Q: The target is the Dr hemagglutinin structural subunit from Enterobacteriaceae: MKKLAIMAAASMVFAVSSAHAGFTPSGTTGTTKLTVTEECQVRVGDLTVAKTRGQLTDAAPIGPVTVQALGCDARQVALKADTDNFEQGKFFLISDNNRDKLYVNIRPTDNSAWTTDNGVFYKNDVGSWGGIIGIYVDGQQTNTPPGNYTLTLTGGYWAK
The starting binder is a nanobody, numbered sequentially along its chain: QVQLQESGGGLVQAGGSLRLSCAASGSKLSELLVGWYRQAPGKQRELVAVIFEESTFYADSVKGRFTISRDNAKNTVYLQMDSLRPEDTAVYYCNAFDFYLPFLFYWGQGTQVTVSS

Structure prediction before any mutation:
């Protein structure tokens, strides 16, 4: 019945005072790593573009983001913005110094219907999907300070 | 009204090449995002390649084998498919999307590509 504080097991040291059968370390350590993944895999492509300030007019396209979802027959494909890229119902790119935001809309380039909920942009119907998500300037932002702006989207699926 | 017509599909042996064409009327393809998609029997449609402005994008499964290009004088987008494999067998569709009028997107009727081993 007593489980006395059996020992900080991490501090246990076995002293061996005489030669006998046993393990003597004399080589290297090998490591086995296994990655276990979901069957539904949603890949989000990188986009690197340059725009001048004057190009950042309302609804101006920033560019296409490729999305490839495989194994998602019973899942709603979703893209999640980093917490630094979504606030109060709006997506934005954030400058490297975290001071400036470029607000954007995210839209599919096909007829599919998608919903935004708290930084997650998810497809309303289940099923694997391959296509393009368009990133657009949201509102007139031609006074945006020059710099590098980043939006990070992670692919996954929406749990109803 | 934009209309897209694909052509260039057919039967080819593994390792062969085909060039698909997507010709447009009613709008300039140079002003649109143009993509090639494919759908194999019993599978979902998947993106193959996209051209927009001066940028191109490819699905990982076709990188290094397929090349998308545009001829603005002919208002045509091409998909050059090299080193074809049986798993490239599908109906290939051209799609065009207007970023400034996001409700405007157009699909062709598709062209069959069959790669035999």
């Amino acid at each position: 019945m007593k489980k006395l504080a059996i020992m900080a097991a991490a501090s246990m040291v076995f002293a061996v005072s005489s030669a006998h059968a046993g393990f003597t370390p004399s080589g290297t350590t090998g490591t086995t790593k296994l990655t276990v993944t979901e069957e539904c895999q949603v890949r989000v492509g990188d986009l690197t573009v340059a725009k001048t300030r004057g190009q950042l007019t309302d609804a101006a396209p920033i560019g296409p983001v490729t999305v490839q979802a495989l194994g998602c027959d019973a899942r709603q494909v979703a893209l999640k913005a980093d917490t630094d890229n979504f606030e109060q119902g709006k997506f934005f790119l954030i400058s490297d110094n975290n001071r400036d935001k470029l607000y954007v809309n995210i839209r599919p380039t096909d007829n599919s219907a998608w919903t935004t909920d708290n930084g997650v942009f998810y497809k309303n119907d289940v099923g694997s999907w391959g296509g393009i998500i368009g990133i657009y300037v949201d509102g007139q932002q031609t006074n945006t300070p020059p710099g590098n702006y980043t939006l990070t989207l992670t692919g996954g699926y929406w749990a109803k | 009204q934009v209309q897209l017509q694909e052509s260039g599909g057919g039967l080819v042996q593994a390792g062969g090449s085909l060039r698909l064409s997507c010709a447009a009327s009613g709008s300039k393809l140079s002003e649109l995002l143009v993509g090639w998609y494919r759908q194999a029997p019993g599978k979902q449609r998947e993106l193959v390649a996209v051209i927009f402005e001066e940028s191109t994008f490819y699905a990982d499964s076709v990188k290094g084998r397929f090349t998308i290009s545009r001829d603005n004088a002919k208002n045509t987008v091409y998909l050059q498919m090299d080193s074809l494999r049986p798993e490239d067998t599908a109906v290939y569709y051209c799609n065009a999307f207007d970023f400034y009028l996001p409700f405007l997107f157009y699909w062709g009727q598709g062209t069959q590509v069959t790669v035999s081993s």
Where is the site?

A: It spans target strand residues R43, I62–T66, Q68, I132, G134 and Y136, and loop residues G45–K51, A59–P61 and T109. All structures and binding changes here are computed, not measured in a lab. Each mutant faces the best design so far, the incumbent.

Q: The starting binder has no reliable placement, so its contacts are unknown. Would F97A+L104E, in CDR3, make it hold the target more firmly?

A: No, less firmly, by prediction. Its placement stays uncertain too, so contacts offer no explanation.

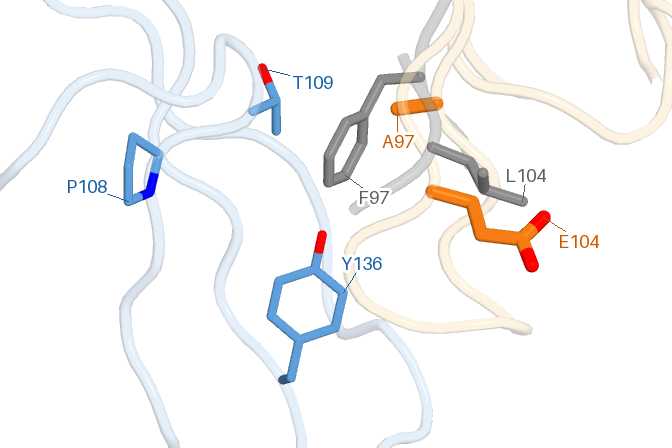
F97A+L104E near target P108, T109 and Y136, with old side chains gray, new ones orange and target residues blue. Dashes in these pictures mark polar contacts in a single prediction; the discussion ignores those that don't recur across predictions.

Q: Would you expect F103G+F105D, also in that unplaced CDR3, to loosen the hold?

A: No, the predicted hold tightens, making this the incumbent. Binder D105 grazes target T109 and D110, while G103 makes no lasting contact. Shedding bulky rings may help the loop settle.

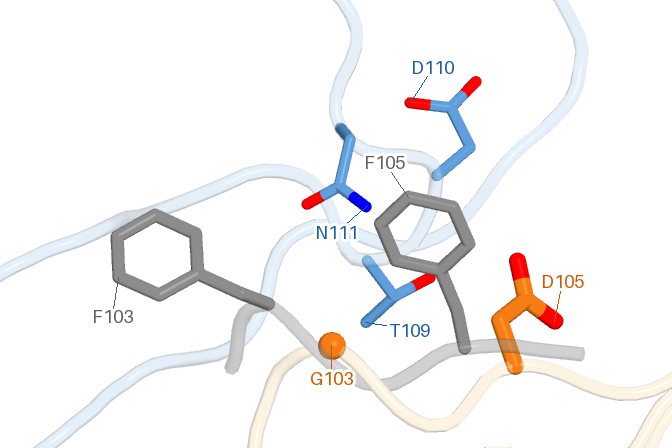
F103G+F105D near target T109, D110 and N111.

Q: In CDR2, F52 rests on target P64, and F57 on target L47 and T66; CDR3's W-sized neighbour is not yet present, with Y100 lying on target P61. Would F52Y+F57Q+Y100W disrupt binding?

A: No, it enhances predicted binding, and all three are kept. Binder Q57 hydrogen-bonds to target T66 and the backbone of P64 and T66. Binder Y52 adds target G63, and W100 adds A60. An amide plausibly suits exposed strand backbone, though no substitution is tested alone.

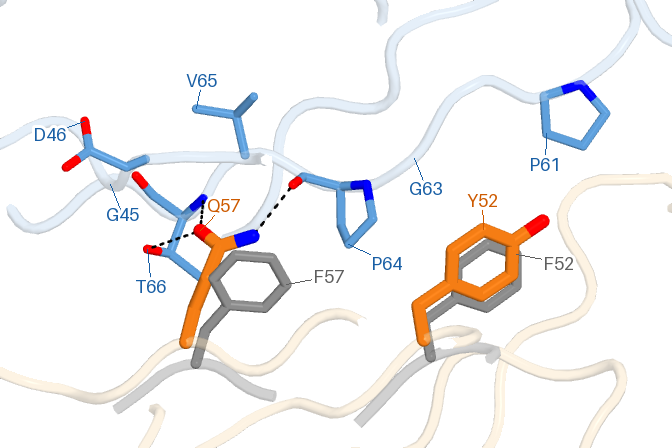
F52Y+F57Q near target G63, P64 and T66.

Q: CDR2's V50 touches target I132, and binder F97 touches target T109. Does V50E+F97N weaken or strengthen the association?

A: It weakens it greatly in the prediction. The binder shifts, its E50 hydrogen-bonding to target T66 and its N97 meeting target I132, while its Q57 loses the backbone bonds. Polar groups may suit this greasy patch poorly.

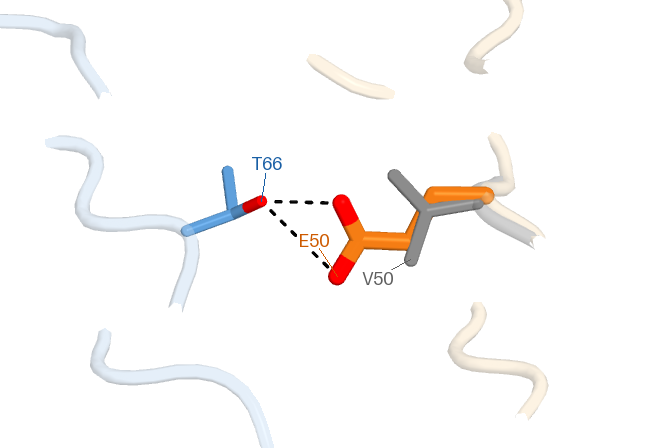
V50E near target T66, with the old binder laid onto the new pose.

Q: CDR2's S55 brushes target L47 and T48; CDR3's F99 covers target P61, G63, P64, G134 and Y136. Is binding impaired by S55N+F99I?

A: Yes, predicted binding is badly impaired. Binder N55 brushes the same residues. Binder I99 loses target P64 and G134, though its backbone bonds to target Y136. Isoleucine's early branch may fit awkwardly, but either substitution could be responsible.

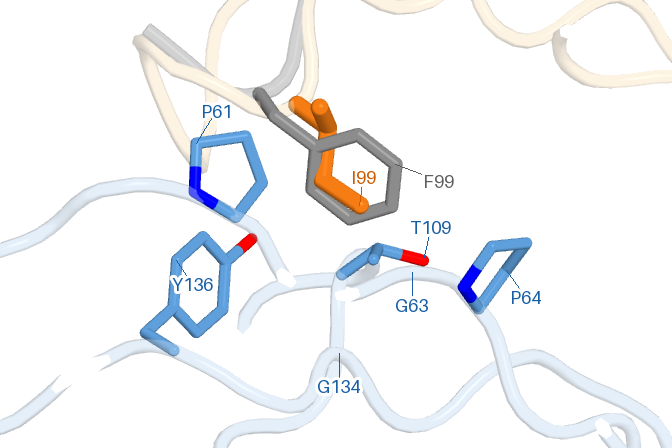
F99I near target P61, G63, P64, G134 and Y136.

Q: Binder Y52 sits on target G63 and P64, and Y58 has no stable partner. Would Y52W+Y58N give a firmer hold?

A: No, the modelled hold is about as firm, so the incumbent stays. Binder W52 adds target P61 and a bond to the I62 backbone, while binder N58 skims target Q68. A larger ring seems tolerated here.

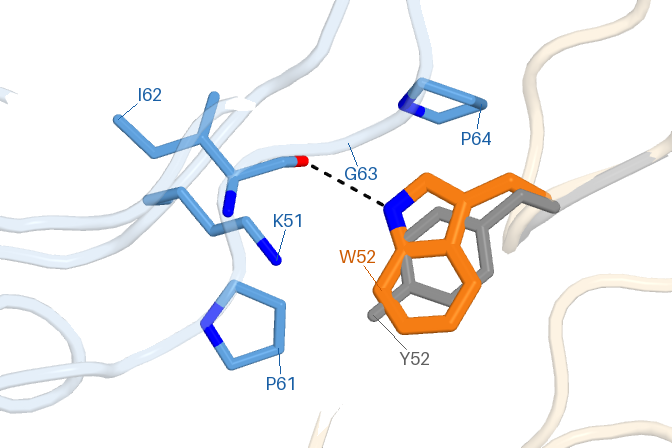
Y52W near target P61, I62, G63 and P64.

Q: With binder Y52 on that same spot and Q57 bonded to target P64 and T66, should Y52M+Q57Y loosen the hold?

A: Yes, it is predicted to loosen sharply, leaving no dependable placement. Losing the ring at 52, the amide at 57, or both may unseat CDR2.

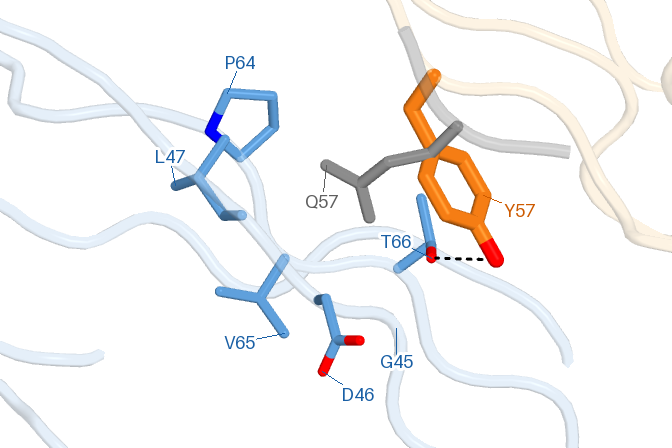
Q57Y near target P64, V65 and T66.

Q: Binder F99 still spans target P61, G63, P64, G134 and Y136, while L104 has no regular contact. Would F99L+L104I disrupt binding?

A: No, computed binding improves, giving a new incumbent. Binder L99 touches target P61, G63 and Y136, bonding to the last through its own backbone. Binder I104 stays free, and Q57 gains a bond to the target's D46 backbone. I99 had the same partners as L99, so those cannot explain the opposite outcomes; side-chain shape or the accompanying substitutions might.

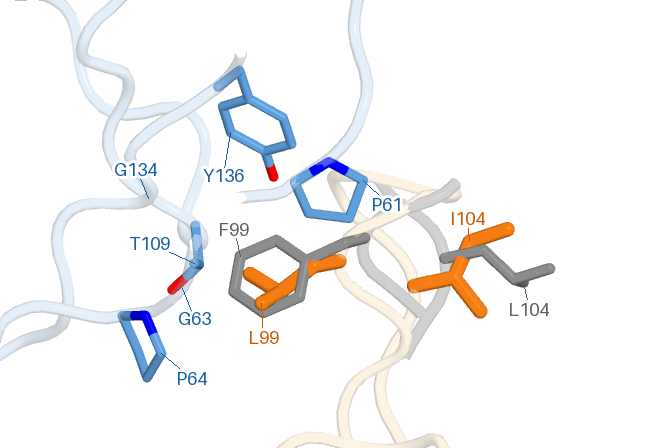
F99L+L104I near target P61, G63 and Y136.

Q: CDR1's L33 presses on target P64 and I132. Does L33V weaken or strengthen the association?

A: It strengthens it greatly, by prediction, and becomes the incumbent. Binder V33 touches only target P64, but binder Y52 now bonds to target K51, F97 reaches I132, and P102 reaches T109. The bond from binder Q57 to target D46 goes. The shorter side chain probably lets neighbouring loops seat better.

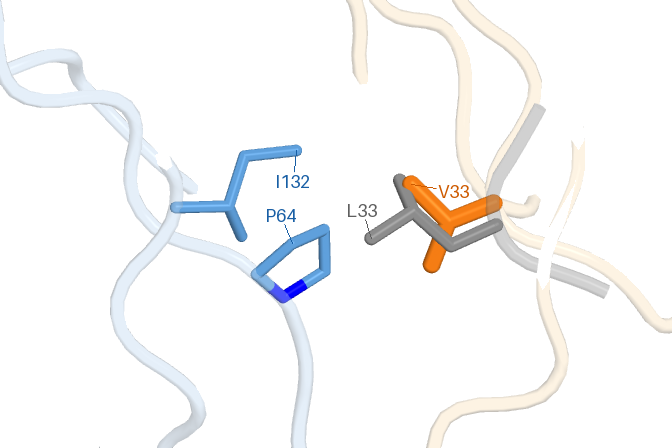
L33V near target P64 and I132.

Q: CDR1's E31 makes no lasting target contact. Is binding impaired by E31K?

A: No, predicted binding is preserved, and the incumbent stands. Binder K31 also stays clear, which is likely why reversing the charge matters little.

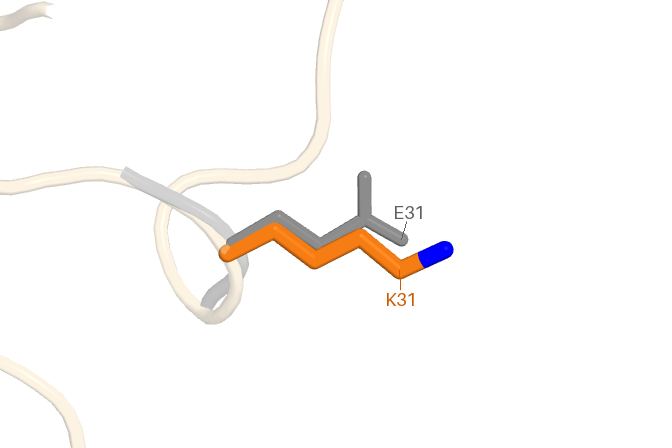
E31K, with no target residue close enough to draw.

Q: Binder S55 now bonds to the target's T48 backbone, F97 touches target T109 and I132, and D98 has no partner. Would S55W+F97A+D98N hold more firmly?

A: No, about as firmly in the model, so it is not adopted. Binder W55 lies on target L47, P64 and T66, A97 keeps only T109, and N98 stays free. The binder shifts: its Y52 loses target V49, K51 and G63, while its V33 gains I132. Gains and losses may cancel.

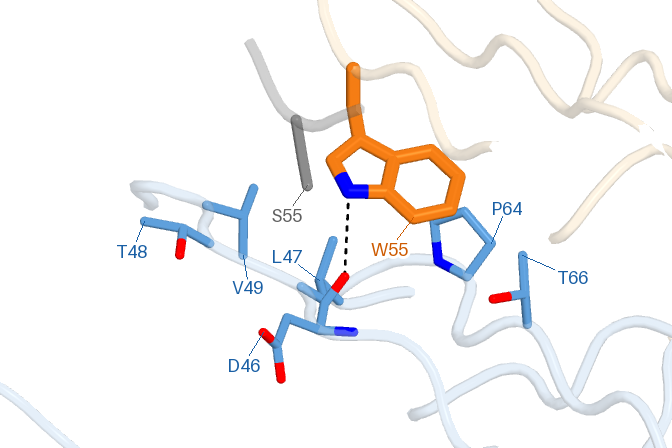
S55W near target L47, T48, P64 and T66.

Q: CDR1's K28 has no stable contact, while binder S55 and F97 engage target T48, T109 and I132. Would you expect K28P+S55W+F97A to loosen the hold?

A: No, the predicted hold is essentially unchanged, as is the incumbent. Binder P28 stays clear; W55 touches target L47 and P64 and bonds to the D46 backbone. The same trade appears at binder Y52 and V33.

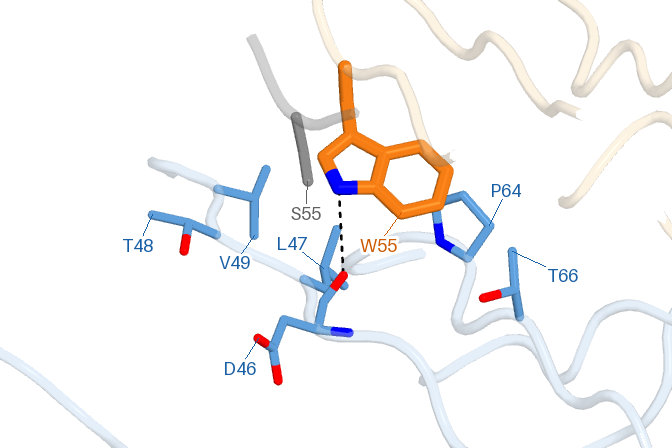
S55W near target D46, L47 and P64.

Q: Binder L29 and E31 lack steady partners, and S55 bonds to target T48. Would L29V+E31K+S55W disrupt binding?

A: Yes, modelled binding suffers. Neither CDR1 substitution gains a contact. Binder W55 covers target L47, P64 and T66, the pose moves, and binder Y52 loses the same partners. Retaining F97 may make the tryptophan harder to accommodate.

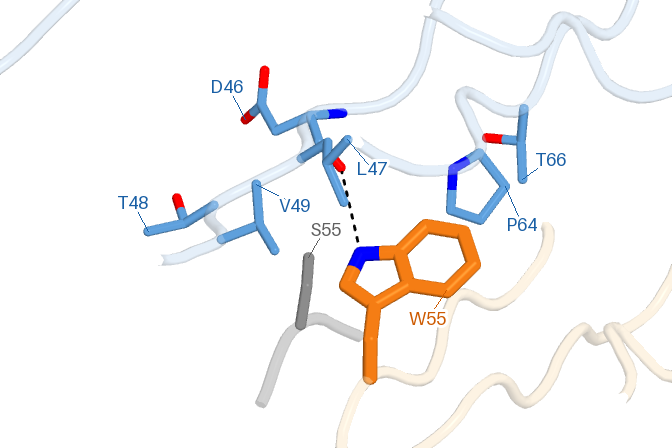
S55W near target L47, P64 and T66.

Q: Binder S55 bonds to target T48, and CDR3's P102 touches target T109. Does S55D+P102I weaken or strengthen the association?

A: Neither, by prediction, so the incumbent remains. Binder D55 keeps the T48 bond, I102 spreads over target R107, T109, N111 and Y136, and binder G103 pairs backbones with target T109. More contact need not bring a predicted gain.

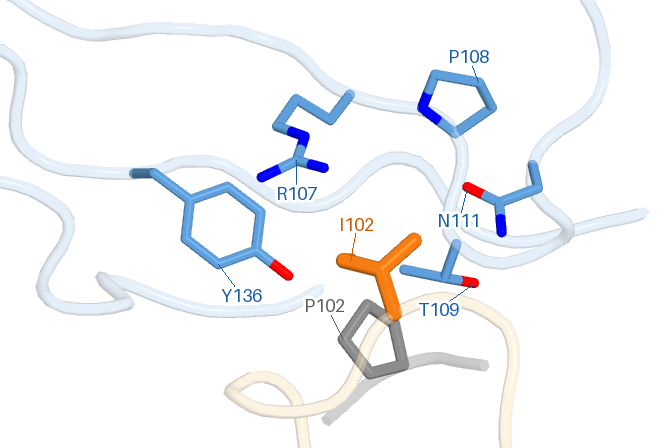
P102I near target R107, T109, N111 and Y136.

Q: Starting again from binder S55 on target T48 and F97 on target T109 and I132, is binding impaired by S55W+F97A alone?

A: No, it is preserved in the prediction, without displacing the incumbent. The binder shifts, with its W55 on target L47 and P64, its A97 on T109, and its V33 on I132. D98N and K28P apparently added little to this pair.

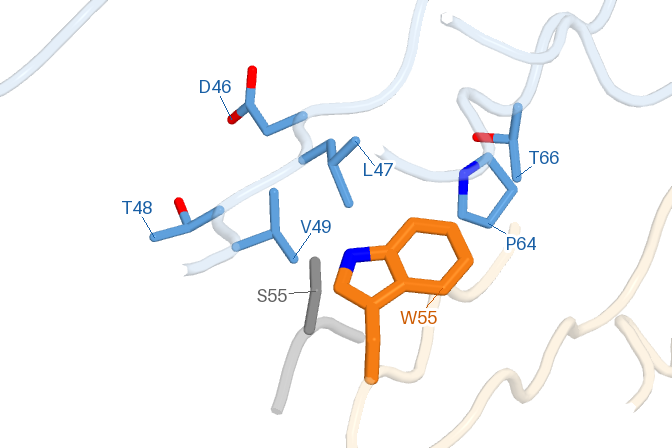
S55W near target L47, T48 and P64.

Q: Would E31K+S55W, replacing the binder's free glutamate and its serine bonded to target T48, give a firmer hold?

A: No, the predicted hold is far weaker. Binder K31 stays free, W55 meets target D46, L47 and P64, and binder Y52 again loses target V49, K51 and G63. Since E31K alone was neutral, S55W is the likely cause.

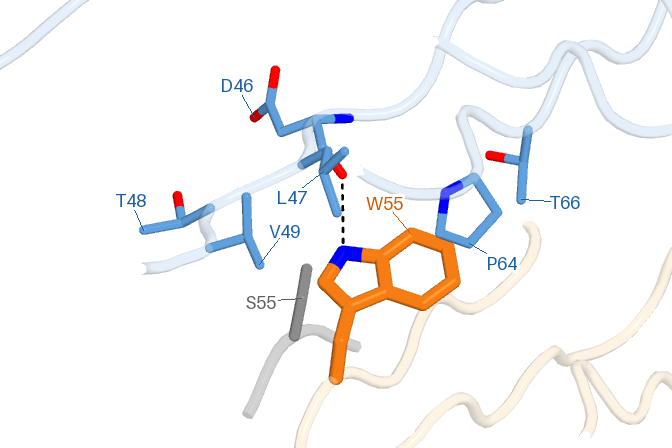
S55W near target D46, L47, T48 and P64.

Q: Binder Y52 touches target V49, G63 and P64 and bonds to K51; binder L99 touches target P61 and G63 and bonds to Y136. Should Y52N+L99Y loosen the hold?

A: Yes, drastically, according to the prediction, and no trustworthy placement remains. Asparagine may be too small to cover target P64, or tyrosine's hydroxyl may not fit at 99.

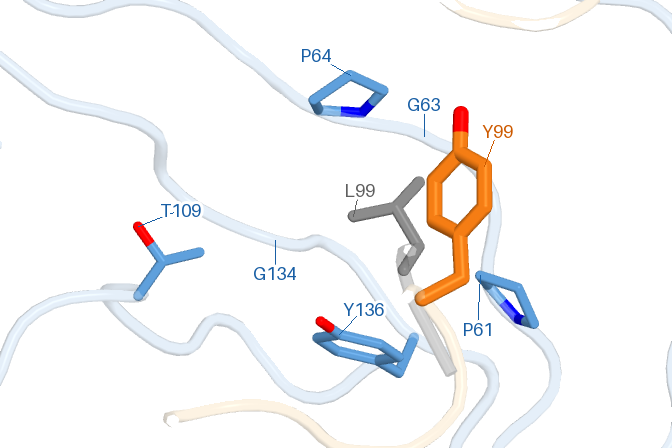
L99Y near target P61, G63, P64 and Y136.

Q: Binder K28 is unengaged, and S55 bonds to the target's T48 backbone. Would K28P+S55W disrupt binding?

A: Yes, computed binding falls steeply. Binder P28 stays free, while W55 meets target D46, L47, P64 and T66. Adding F97A made this pair neutral, so removing that ring seems to make room for the arrangement W55 favors. Binder Y52 loses the same contacts either way, so that loss alone cannot explain the drop.

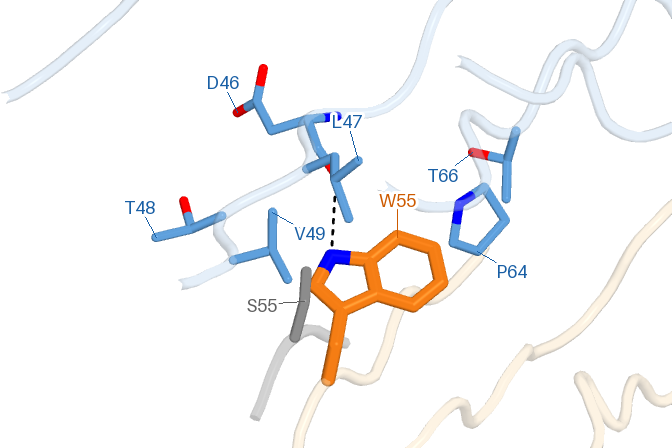
S55W near target D46, L47, P64 and T66.

Q: Which design is best overall?

A: The one carrying L33V+F52Y+F57Q+F99L+Y100W+F103G+L104I+F105D, with a confidently modelled interface and far better predicted binding than the start: QVQLQESGGGLVQAGGSLRLSCAASGSKLSELVVGWYRQAPGKQRELVAVIYEESTQYADSVKGRFTISRDNAKNTVYLQMDSLRPEDTAVYYCNAFDLWLPGIDYWGQGTQVTVSS

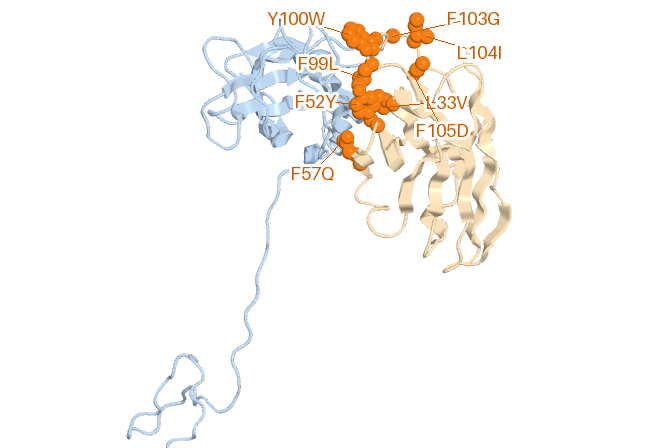
The final complex, with the target pale blue, the binder pale orange and side chains that differ from the start as orange spheres.

Q: What does this target want from a binder?

A: The predictions favor nonpolar cover for target A59–P64: a compact valine at binder 33, an aromatic ring at 52, leucine at 99 and tryptophan at 100. Binder L47 and V50 rest on target T66, while binder F97 and P102 cover target T109, with F97 also reaching I132.

Around this, they favor polar partners: binder Q57 for the target's P64–T66 backbone, and a small hydrogen-bonding residue at 55 for target T48. Binder E53 and D60, never varied, form salt bridges with target K51 and R43. Replacing the rings at binder 103 and 105 together is also favored.

They disfavor tryptophan at binder 55 while F97 remains. Mutants that removed the ring at 52, or made both 50 and 97 polar, also fared badly, though paired substitutions blur the cause.